# Nanobody mutations against a Microviridae nonstructural protein

The target is a nonstructural protein from unclassified Microviridae: MKLYAIKDKAMGFNSPFGANNNYHAQRMTADSMRDEKSLLSTHPEDYDLYELGEYDTDTGTIKPEVKFMNNLSDFKA

The starting nanobody, numbered sequentially like the target: QVQLVESGGGLAQAGGSLRLSCAASGRGFNNYYMAWFRQPPGKEREFVAAGDWSEGLLYYADSVKGRFTISRDNAKNTVYLQMNSLKPEDTAVYYCAASRVFLPGRIGLYKYWGQGTQVTVSS

In silico complex, binder last:
Amino acid sequence: MKLYAIKDKAMGFNSPFGANNNYHAQRMTADSMRDEKSLLSTHPEDYDLYELGEYDTDTGTIKPEVKFMNNLSDFKA
Amino acid sequence: QVQLVESGGGLAQAGGSLRLSCAASGRGFNNYYMAWFRQPPGKEREFVAAGDWSEGLLYYADSVKGRFTISRDNAKNTVYLQMNSLKPEDTAVYYCAASRVFLPGRIGLYKYWGQGTQVTVSS
């Protein structure tokens, strides 16, 4: 499974979440922005989506590989 | 910033084939997800196909599954739509589009569009 997190540019990374691939992670991110009054929706430019690495569910090990994916403004129509 | 140019449209007979090309230029092309949309006469623009080749994910509208194939040539910065077993219902203006987000079919997230290429399929 792959690990992801939303980074608040001012406060740092939020709790990580798992997804099978980048499509699933981006869909989860878009769903988290459905509350139009949330900071993610009202100030999406302040937040970035990152891939953090791979999590091996058999061994419990993490291979870190931190990659920028999107600024959350990319999810606004 | 990203510029998209479609080509390869034209006339085809039912059962025939066409191959559309979308040449992309501009800064950061590798950071974009490419898709094909089409607008049939008198109808709204609809999703056709999209891909994320870094993860091997390809999505197709149900109406084109098994007949159309999306592919990419990274060396040429070009995305293709191979259209086989064409039907009159495939008649439309075909558009190439680009998004920073891979959410196939969410038309509002596609910020860059080509001018379109006409495909006409006669019976």

All structures and binding outcomes here are computed predictions, not measurements.

## Y33K/Y59L

How would Y33K/Y59L change the interaction with the target? It is predicted to weaken it.

In CDR1, Y33 grazes target N22 and Q26, while lysine finds no stable partner. In CDR2, leucine keeps Y59's contact with target Y23. The binder's E55 also shifts its contacts and nears the like-charged target E51. Either mutation could be responsible, and neither is kept.

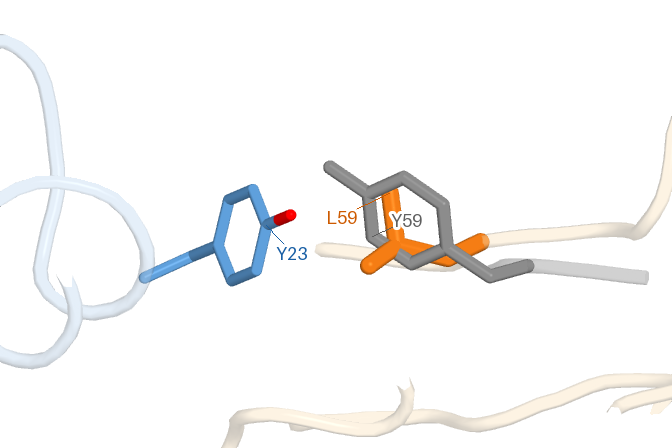
Y59L beside target Y23, with the old side chain in gray, the new one in orange and target residues in blue. Each close-up shows one of several predicted models, with close polar atoms joined by dashes; only those that persist from model to model count as bonds in the text.

## F102I

Is F102I a better, worse or equivalent binder? A better one, by prediction.

Like phenylalanine, isoleucine at this CDR3 position rests against target Y23 and forms a backbone hydrogen bond to Q26. The gains lie elsewhere: binder D52 and E55 add hydrogen bonds to target N22, and binder L103 reaches Q26. The smaller side chain may let its neighbors settle closer. F102I joins the parent sequence.

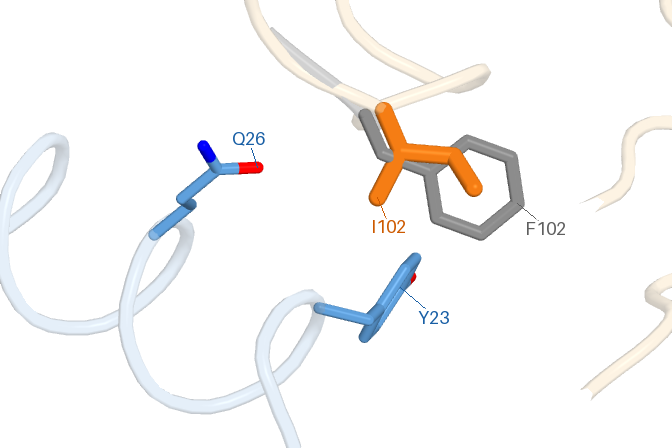
F102I with target Y23 and Q26.

## R100N/L103M

Does R100N/L103M improve binding? No, it is expected to make binding worse.

In CDR3, R100 forms a salt bridge with target D74 and a hydrogen bond to the M69 backbone. Neutral asparagine hydrogen-bonds to D74 but loses both original links. Methionine retains L103's contacts with target Y23, Q26 and R27, but not F75. Either loss could matter, and the parent sequence stands.

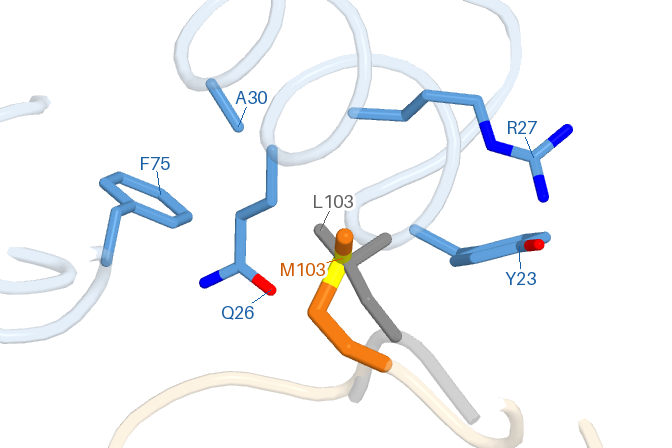
L103M among target Y23, Q26, R27 and F75.

## Y33Q

Would Y33Q hurt how this binder sticks to the target? Yes, it is predicted to hurt badly.

Y33 only brushes target N22 and Q26, yet with glutamine the binder cannot be placed reliably. Such light contacts do not explain the drop; the ring may help support the binding loops. Tyrosine stays.

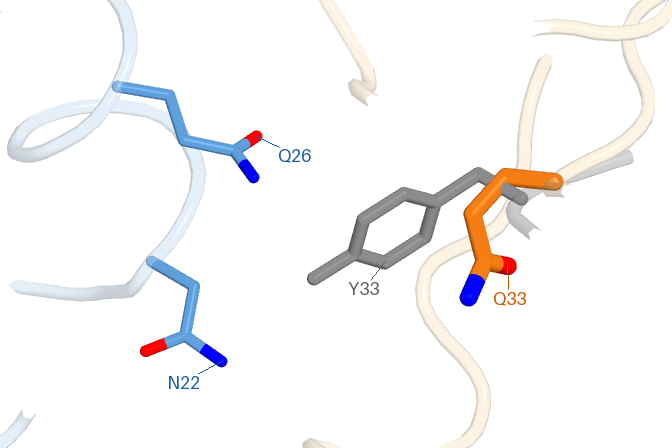
Y33Q near target N22 and Q26.

## G105D/K111R

Should I expect G105D/K111R to leave binding intact, or change it? Expect a change for the better.

Both positions lie in CDR3. G105 has no lasting target contact, whereas aspartate forms a salt bridge with target R27. Arginine preserves K111's hydrogen bond to the target K76 backbone. The new charge pair is a plausible cause, though neither mutation is tested alone. Both enter the parent sequence.

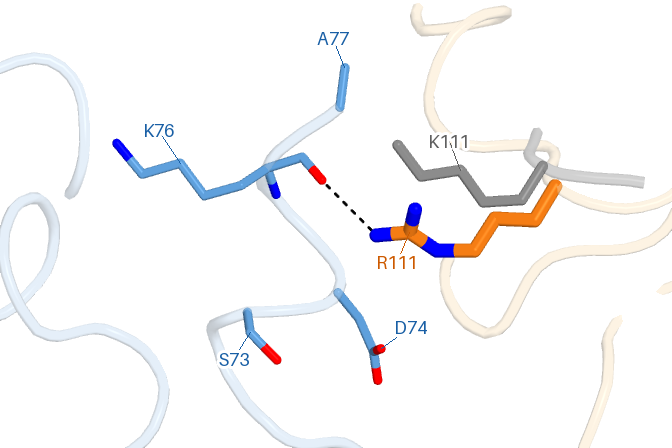
K111R near target D74, K76 and A77.

## V101K

What would V101K do to the interaction? It would weaken it sharply, according to the prediction.

In CDR3, V101 nestles against target Q26, D74 and F75. With lysine, no dependable binding arrangement emerges. A long, charged side chain probably fits this snug site poorly, even with acidic D74 nearby. Valine remains.

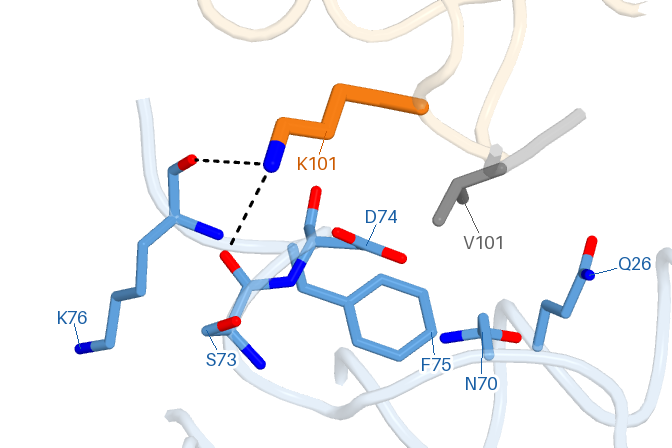
V101K among target Q26, D74 and F75.

## L109H

Does L109H make a better, worse or equivalent binder? The modelled binder is worse.

L109 in CDR3 lies along target F75, K76 and A77. Histidine touches only F75, and gains a hydrogen bond to its backbone while binder R106 loses one. A polar ring seems a poor substitute for leucine's broader nonpolar contact, so it is dropped.

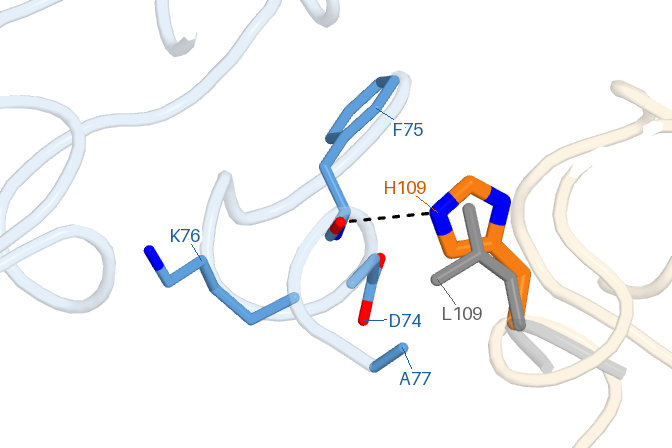
L109H beside target F75, K76 and A77.

## R100D/L109D

Does R100D/L109D strengthen binding? No, predicted binding is far worse.

In the parent sequence, R100 contacts target Q26, M69 and D74, and L109 covers F75 through A77. The variant has no trustworthy bound structure. One aspartate would presumably repel D74, and the other would put charge against nonpolar F75, but their effects cannot be separated. Neither is kept.

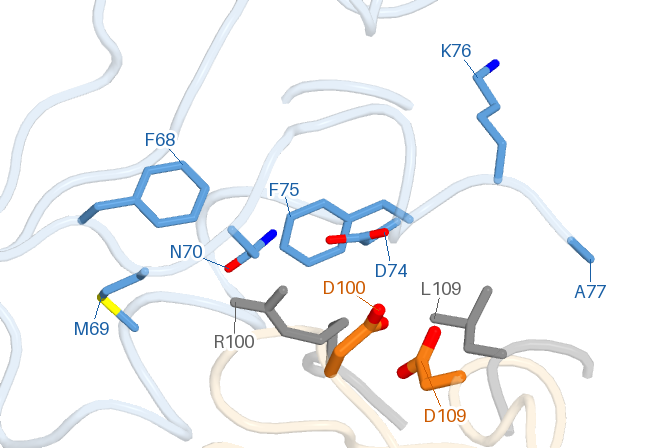
R100D/L109D laid onto the parent's pose, near target M69, D74, F75 and K76.

## Y59A

Would Y59A harm binding? Yes, the predicted damage is severe.

Y59 leans against target Y23, and trimming it to a methyl group leaves the binder's placement uncertain. Together with the earlier variant containing leucine here, this suggests that a large aromatic side chain suits Y23. The parent sequence is unchanged.

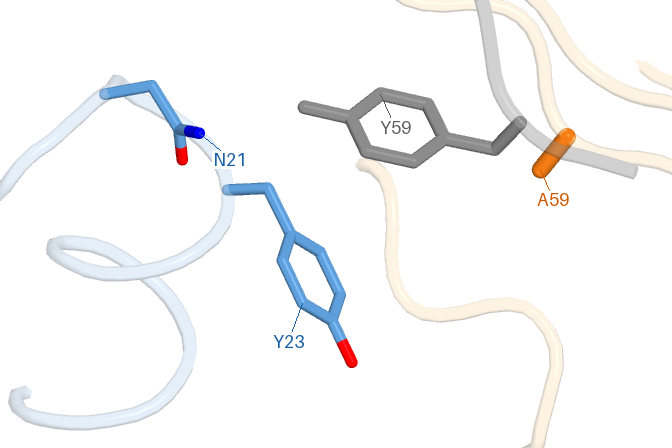
Y59A near target N21 and Y23.

## R100Q/L109I

Will R100Q/L109I preserve binding, or change it? It is expected to change it greatly, for the worse.

Glutamine keeps R100's contacts with target Q26 and D74, but loses the M69 backbone hydrogen bond and the positive charge. Isoleucine touches F75 without L109's reach to K76 and A77, and binder R106 loses its F75 hydrogen bond. Reach may matter at both positions, and the pair is discarded.

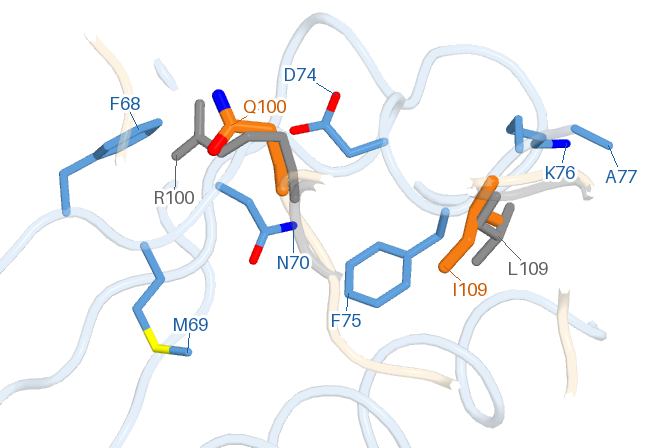
R100Q/L109I near target M69, D74, F75, K76 and A77.

## D52E/V101I

How would D52E/V101I affect the interaction? The prediction is a much weaker one.

Each mutation adds just one carbon. In CDR2, glutamate loses D52's hydrogen bond to target N22. Isoleucine keeps V101's contacts and adds target N70. The lost bond is a natural suspect, but crowding at 101 is also possible. Neither carries forward.

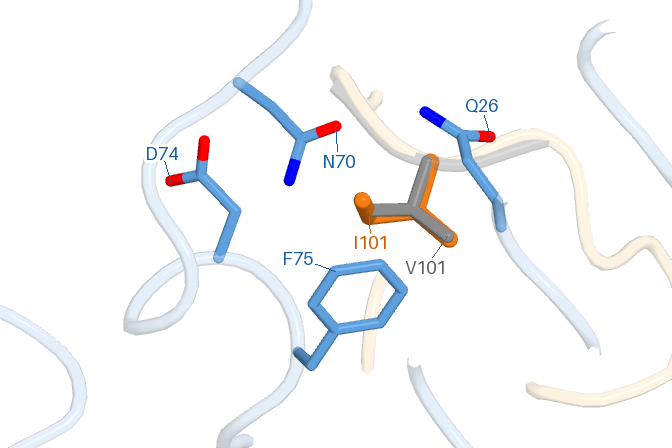
V101I among target Q26, N70, D74 and F75.

## G108D

Is the G108D binder better, worse or equivalent? Better, as computed.

G108 in CDR3 only skims target A77. Aspartate makes fuller contact with it, while binder L109 gives A77 up. That exchange does not clearly explain the gain; replacing flexible glycine might steady the loop. G108D is added to the parent sequence.

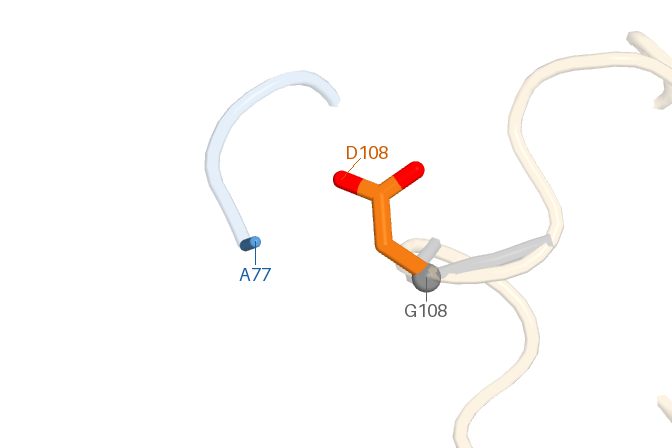
G108D beside target A77.

## E55N

Does E55N improve binding? No, it is predicted to make it much worse.

E55 in CDR2 forms a salt bridge with target K2, touches N21 and hydrogen-bonds to both the side chain and backbone of N22. Asparagine, shorter and neutral, makes only faint contact with them. Charge and length probably both matter, and glutamate stays.

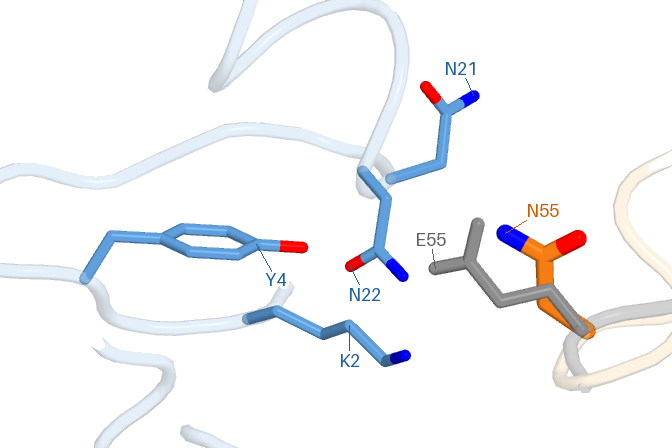
E55N near target K2, N21 and N22.

## E55Y

Would E55Y hurt binding? Yes, heavily, in the prediction.

Tyrosine reaches target K2 and N22 and hydrogen-bonds to K2, but the salt bridge and N22 hydrogen bonds disappear. Since both a short and a long neutral replacement fail, this site appears to need the carboxylate. The parent sequence keeps E55.

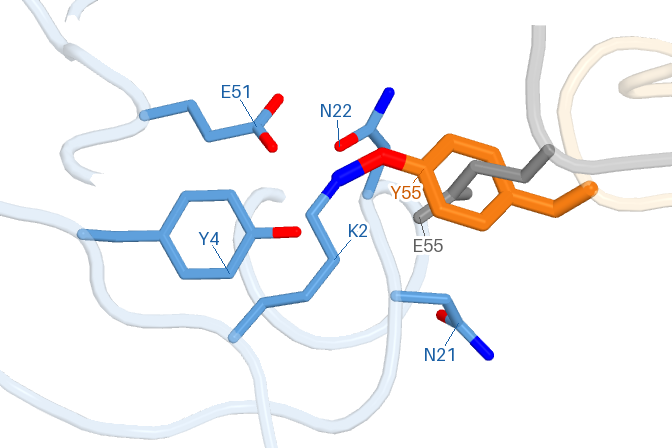
E55Y near target K2, N21 and N22.

## D105P/R111K

Should D105P/R111K leave binding intact, or alter it? Expect it to become far worse.

Proline gives up D105's salt bridge with target R27 and just grazes Y23. Lysine keeps R111's hydrogen bond to the target K76 backbone. Binder R100 also loses backbone hydrogen bonds to target Q26 and N70. Lost charge and proline's rigidity are plausible causes, though R111K may contribute. Both are set aside.

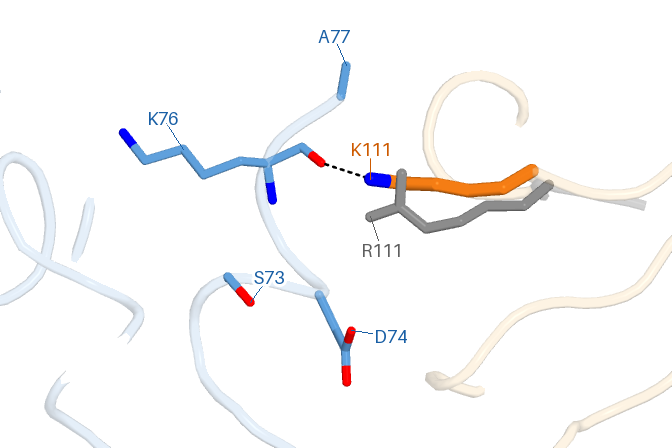
R111K near target D74, K76 and A77.

## Y33S/I102G

How would Y33S/I102G change the interaction? It is predicted to weaken it greatly.

Serine loses Y33's light contacts with target N22, Q26 and M69. Glycine keeps I102's backbone hydrogen bond to Q26 but has no side chain to meet Y23. Binder D52 also loses its bond to target N22, and P104 leaves Y23. Either truncation could loosen the loops, and neither is retained.

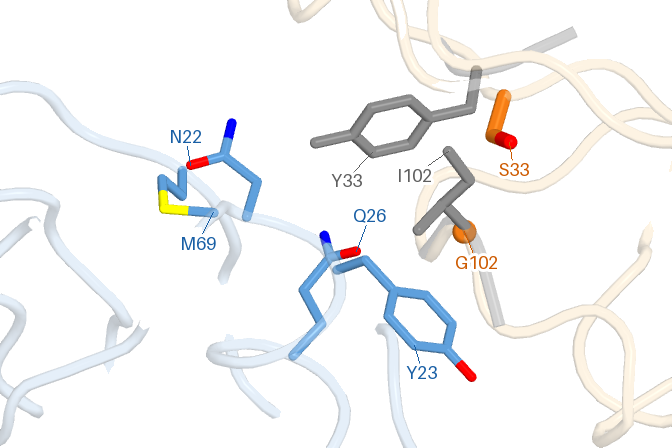
Y33S/I102G near target N22, Y23, Q26 and M69.

## I102Y

Is I102Y better, worse or equivalent? It is a far worse binder, by prediction.

Tyrosine keeps isoleucine's contacts with target Y23 and Q26. However, binder D52 and E55 lose hydrogen bonds to N22, and R100 loses one to Q26. The N22 bonds are those gained when isoleucine replaced phenylalanine, suggesting that a ring here displaces its neighbors. Isoleucine stays.

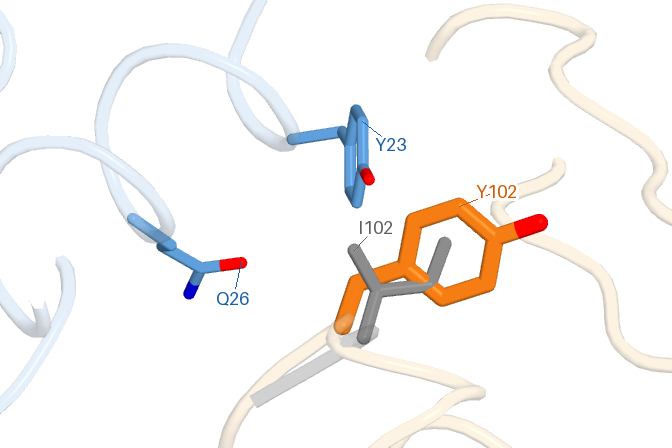
I102Y with target Y23 and Q26.

## The resulting design

The best design carries F102I/G105D/G108D/K111R. It is predicted to bind far better than the starting nanobody, with a confidently modelled interface.

Its sequence is: QVQLVESGGGLAQAGGSLRLSCAASGRGFNNYYMAWFRQPPGKEREFVAAGDWSEGLLYYADSVKGRFTISRDNAKNTVYLQMNSLKPEDTAVYYCAASRVILPDRIDLYRYWGQGTQVTVSS

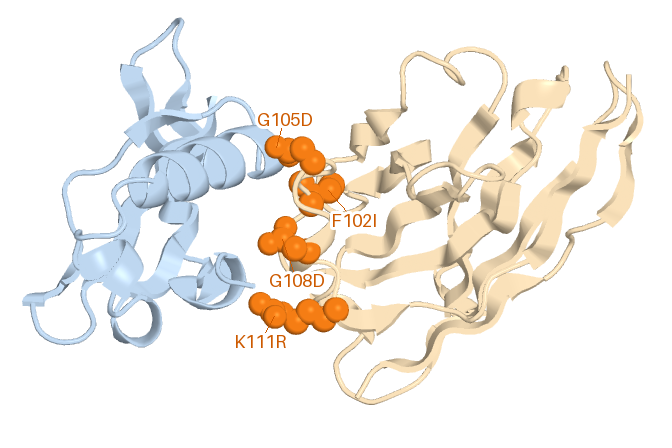
The whole final complex, with the target in pale blue, the binder in pale orange and the changed side chains as orange spheres.

## What this target wants from a binder

In CDR2, the predictions favor E55 for its carboxylate against target K2 and N22, D52 for its hydrogen bond to N22, and aromatic Y59 against Y23. They also favor Y33 in CDR1, despite its light contacts.

In CDR3, they favor compact nonpolar side chains: V101 against target Q26, D74 and F75, I102 and L103 against Y23, and L109 against F75 and K76. Around these, binder R100 pairs with target D74, D105 pairs with R27, D108 meets A77, and R111 bonds to the K76 backbone. Support for D52, R100, L103, D105 and R111 comes only from paired mutations.

The predictions disfavor neutral residues at 55, replacing the tyrosines at 33 and 59, lysine at 101, rings at 102 and polar residues at 109. Even conservative swaps deserve caution, since a mutation can keep its own contacts while its neighbors lose theirs.